Variants of a minibinder against an Lrp family regulator

The target was a DNA-binding Lrp family transcriptional regulator from Actinomycetes.

Target sequence: MRPLDRTDARILLALDDDPAATVVALAERLGLARNTVQSRLRRLEADGALAPPSVRVRPGHAGMPVLAFLTLAIDQNDSAATIAEIRAVPEVLEMHAITGDGDLHVRVVAADNADLHRVTGCLLGCTGVVRSSTVISMVEVVPMRTAPMLGLIAGADARPRT

Starting binder sequence: GIRANASPAFLRIALRMLAELRAFIRDDRDSLLDSYREKGVFEFTITYPEDGIRVIFEIYRDDDGEYRYRVRYENDDGNFLEEDAPI

All structures and binding effects described here were computed, not measured.

The first trial, V55E, ranked far lower than the starting sequence. V55, in the binder's third strand, had no stable contact with the target, and the glutamate variant could not be placed reliably against it. No lost contact explained the result, and valine was kept.

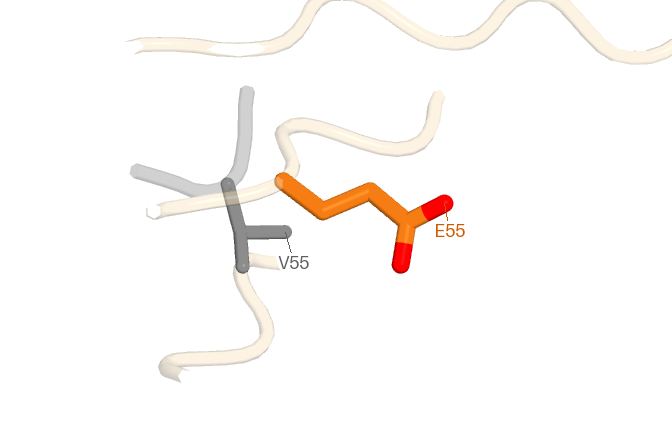
V55E, with the old side chain gray and the new one orange; target residues, blue in other close-ups, are too distant to be drawn. The close-ups each come from a single predicted structure, whose polar contacts are dashed; a bond that most other predictions lack is treated as absent in the text.

F24Y was predicted to impair binding. The phenylalanine, in the binder's first helix, had rested on the target's helical residues H117 and R118, whereas tyrosine left the binding mode uncertain. Its added hydroxyl may have lacked room or a hydrogen-bonding partner.

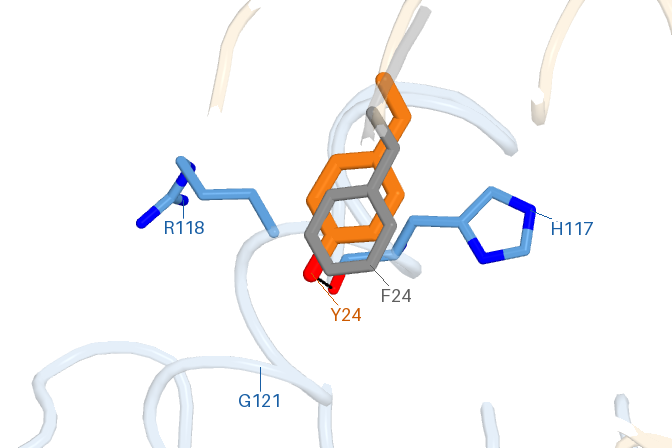
F24Y beside target H117, R118 and G121.

With F42D, the binder was far less likely to bind, by the model. F42, in its second strand, had packed against target L124, and no convincing complex emerged with aspartate. A short, charged side chain was probably a poor cover for the nonpolar leucine.

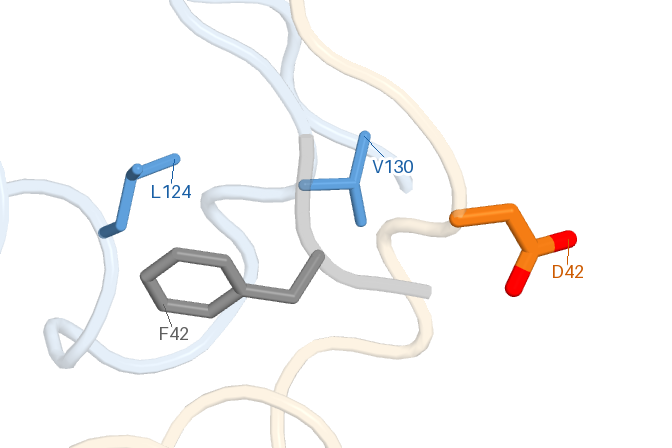
F42D with target L124 and V130.

E38R was predicted to improve binding. The glutamate in the binder's first helix had only grazed target T127, while arginine donated a hydrogen bond to the backbone of target G125, a plausible benefit of its longer reach. Elsewhere, binder Y48 gained a hydrogen bond to target H117, binder S35 lost its bond to the backbone of target L124, and binder T47 lost contact with target V135 and I136. This variant became the parent sequence, the basis for further mutation and comparison.

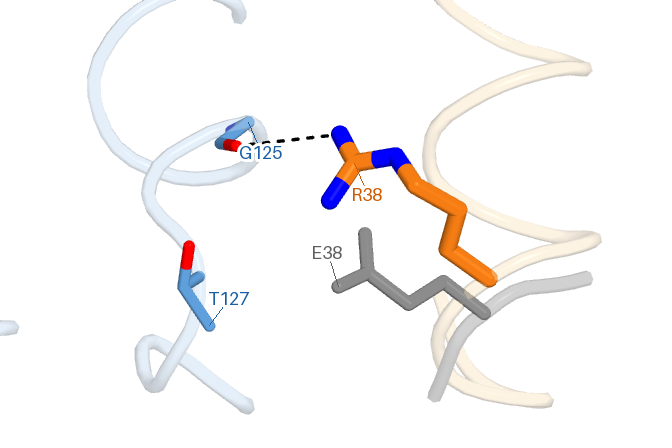
E38R near target G125 and T127.

T47I ranked lower than the parent sequence. In the binder's second strand, threonine had made a backbone hydrogen bond with target T134. Isoleucine kept it, restored backbone pairing with target I136 and packed against target V135, but binder Y48 lost its bond to target H117. That loss may have outweighed the local gains, although the contacts did not settle the cause.

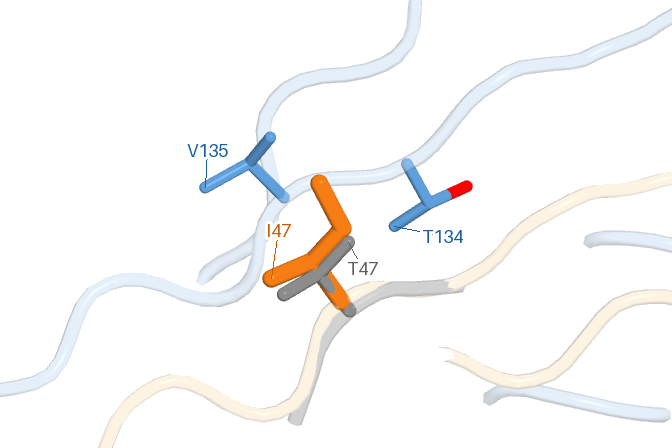
T47I alongside target T134 and V135.

The F44L variant was predicted to bind far worse. From the binder's second strand, F44 had lain against T120 and L124 on the target helix, and leucine gave no dependable arrangement of the two chains. Since leucine is also nonpolar, the size or flat shape of the ring probably mattered.

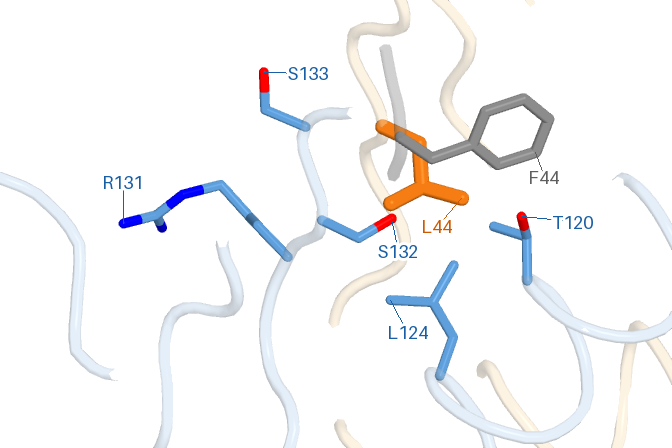
F44L among target T120, L124, R131, S132 and S133.

K39E was predicted to impair binding severely. The lysine, in the binder's first helix, had hydrogen-bonded to the backbone of target L124, C126 and V129 and leaned on target T127. With glutamate, the complex was poorly defined. Backbone carbonyl oxygens suit a donor such as lysine, and would be expected to repel a carboxylate.

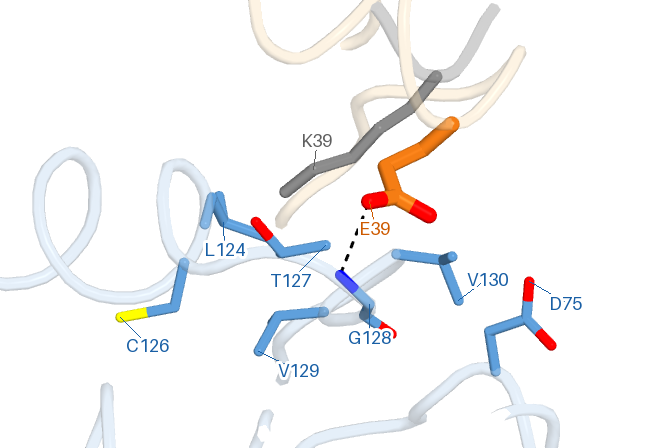
K39E with target residues including L124, C126, T127 and V129.

P49T ranked far lower. In the loop after the binder's second strand, proline had nestled against target I136 and M138, but the threonine variant had no reliable placement. Proline may have supplied both a nonpolar surface and a backbone restraint that threonine could not match.

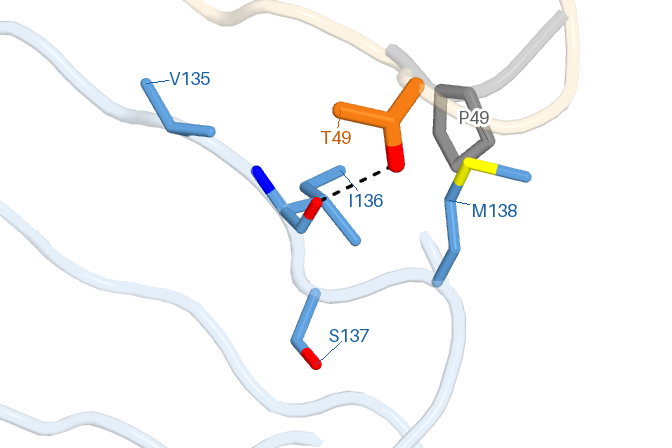
P49T near target V135, I136, S137 and M138.

F44H+Y48F made the binder far less likely to bind, by the model. In its second strand, F44 had covered target T120 and L124, while Y48 had packed against target N113 and I136 and hydrogen-bonded to H117. The mutations made one ring smaller and more polar and stripped the other of its hydroxyl, leaving no credible complex. Either change could have been responsible.

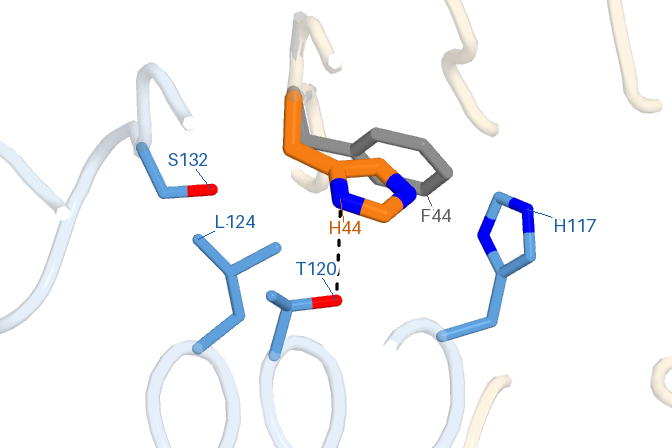
F44H with target H117, T120, L124 and S132.

The K39Y+D51E variant was predicted to bind far worse, and its position on the target was unresolved. Tyrosine was probably too bulky and rigid to reproduce the lysine's bonds to the target backbone at L124, C126 and V129. D51, in a binder loop, had no persistent target contact, but its mutation was not tested separately.

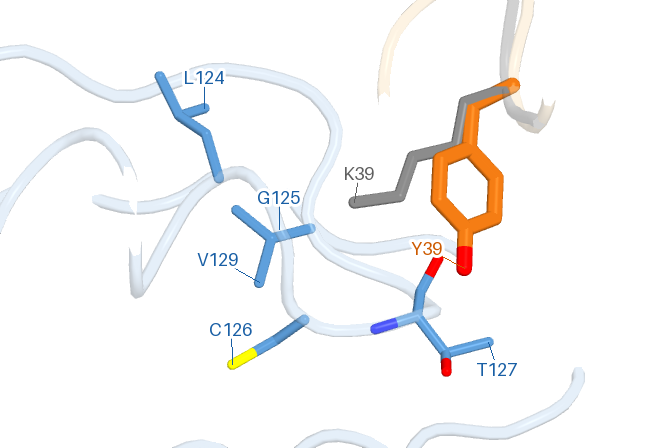
K39Y beside target L124, G125, C126, T127 and V129.

E43W+T45D was predicted to improve binding. Both mutations lay in the binder's second strand. Tryptophan gave up the glutamate's salt bridge to target R131 but still packed against that residue, and its backbone now hydrogen-bonded with target S132. Aspartate kept the threonine's backbone pairing with target S132 and T134, and added packing and a hydrogen bond with target S133. Binder K39 lost its packing against target T127. An indole can lie favorably against arginine, and a carboxylate readily accepts a bond from serine, so either mutation might have helped. Both entered the parent sequence.

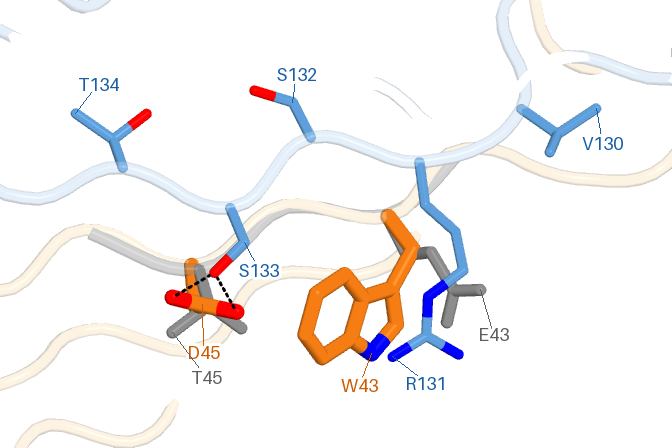
E43W+T45D along target V130, R131, S132, S133 and T134.

Y48N ranked far lower than this parent sequence. The tyrosine ending the binder's second strand had reached target N113, H117 and I136, and with asparagine no trustworthy binding mode was found. The amide could still form hydrogen bonds, but was probably too small to span the same surface.

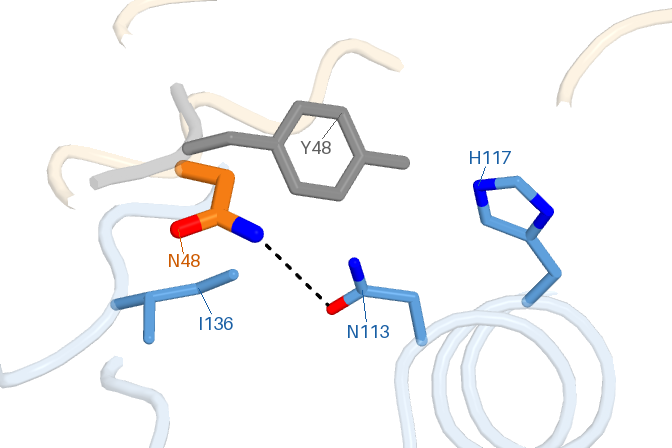
Y48N with target N113, H117 and I136.

K39Q left predicted binding about the same. From the binder's first helix, glutamine preserved the lysine's hydrogen bonds to the backbone of target L124, C126 and V129 and also reached that of G128. Taken with the glutamate and tyrosine variants, this suggested that a slender, flexible donor mattered more than positive charge. The parent sequence retained lysine.

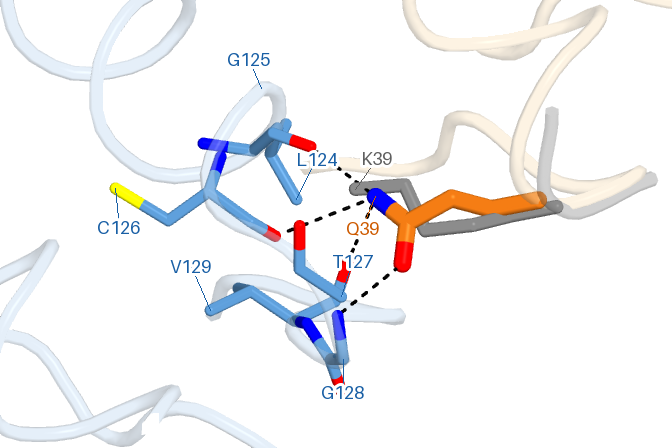
K39Q beside the target segment from L124 to V129.

By the model, F44V made binding far less likely. The ring on the binder's second strand had contacted target T120, L124 and S132, and the valine variant lacked a well-defined complex. As with leucine, a smaller aliphatic group apparently could not fill this space between the target's helix and strand.

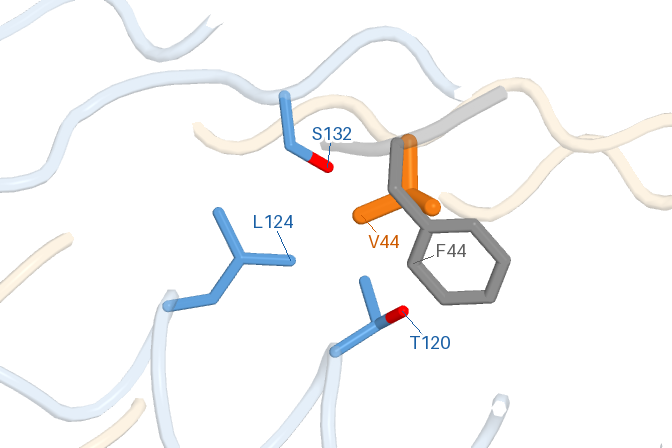
F44V with target T120, L124 and S132.

F24L+V41I was predicted to impair binding greatly. Binder F24 had packed from the first helix onto target H117 and R118, and binder V41 from a loop onto target V130. The variant could not be positioned with confidence. Although both mutations preserved nonpolar character, the loss of the ring, the added bulk in the loop or both may have spoiled the fit.

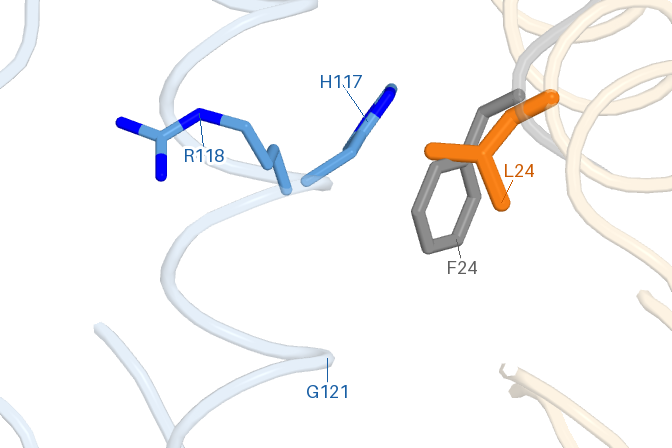
F24L near target H117, R118 and G121.

V55E, now made in the parent sequence carrying E38R+E43W+T45D, ranked higher. Where valine had no lasting target contact, glutamate reached from the binder's third strand to hydrogen-bond with target H117, and binder Y48 lost its own bond to that histidine. Binder F44 gained packing against target H117, while binder T47 regained packing with target V135 and backbone pairing with I136. These contacts plausibly accounted for the gain, and the mutation was carried forward. It had ranked far lower in the starting sequence, so its effect appeared to depend on the intervening mutations, although the contacts did not reveal how.

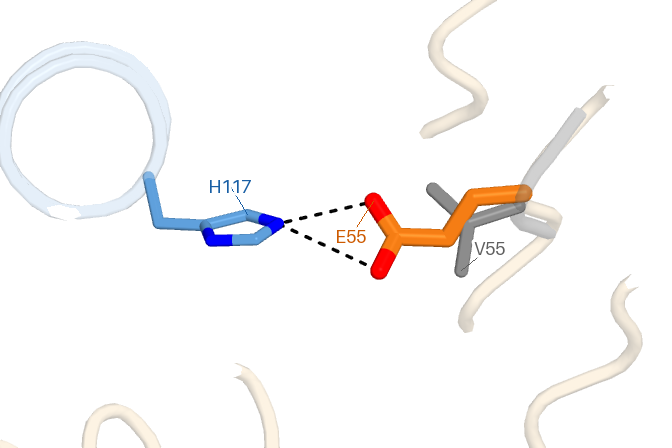
V55E with target H117.

The L21N+T47S variant was predicted to bind far worse. L21, in the binder's first helix, had lain against target H117, and T47, in its second strand, had paired with the target backbone at T134 and I136 while touching V135. No reliable complex remained. Both mutations removed nonpolar surface, a possible cause, but their effects could not be separated and neither was kept.

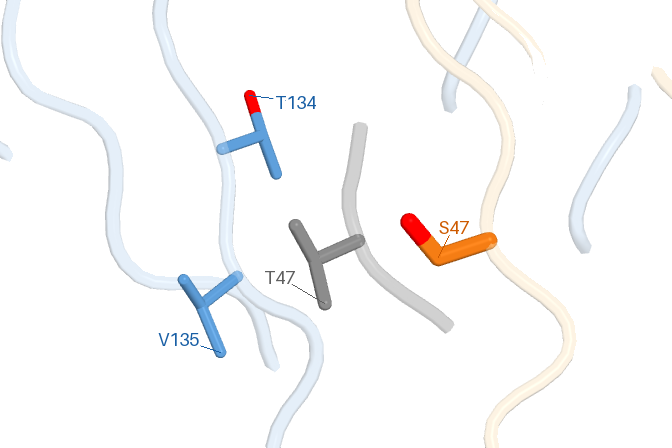
T47S alongside target T134 and V135.

The best design overall carried E38R+E43W+T45D+V55E. It ranked far higher than the starting sequence, and its interface was predicted with confidence.

Final binder sequence: GIRANASPAFLRIALRMLAELRAFIRDDRDSLLDSYRRKGVFWFDITYPEDGIREIFEIYRDDDGEYRYRVRYENDDGNFLEEDAPI

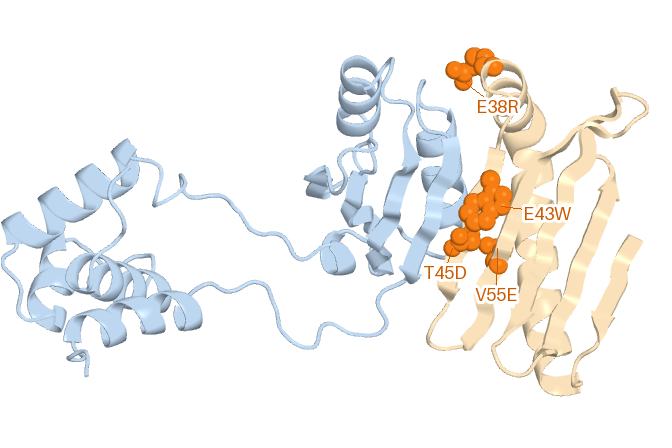
The whole final complex, with the target pale blue, the binder pale orange and the side chains that differ from the start as orange spheres.

The predictions favored a binder strand that paired with the target backbone at S132, T134 and I136, supported by aromatic side chains: F42 against target L124, F44 between the target's helix and strand, and Y48 against target N113 and I136. Binder L21 and F24 supplied nonpolar cover around target H117, and binder P49 did so at target I136 and M138. Along the strand, binder W43 and D45 were favored as a pair, facing target R131 and S133.

The target backbone from L124 to V129 was best served by long, flexible hydrogen-bond donors, with arginine at binder position 38 and lysine or glutamine at 39. Glutamate at binder position 55 was favored as a partner for target H117 only with the other retained mutations present. The predictions argued against acidic residues at binder positions 39 and 42, smaller side chains at 44 and 48, tyrosine at 24, isoleucine at 47 and threonine in place of the proline at 49.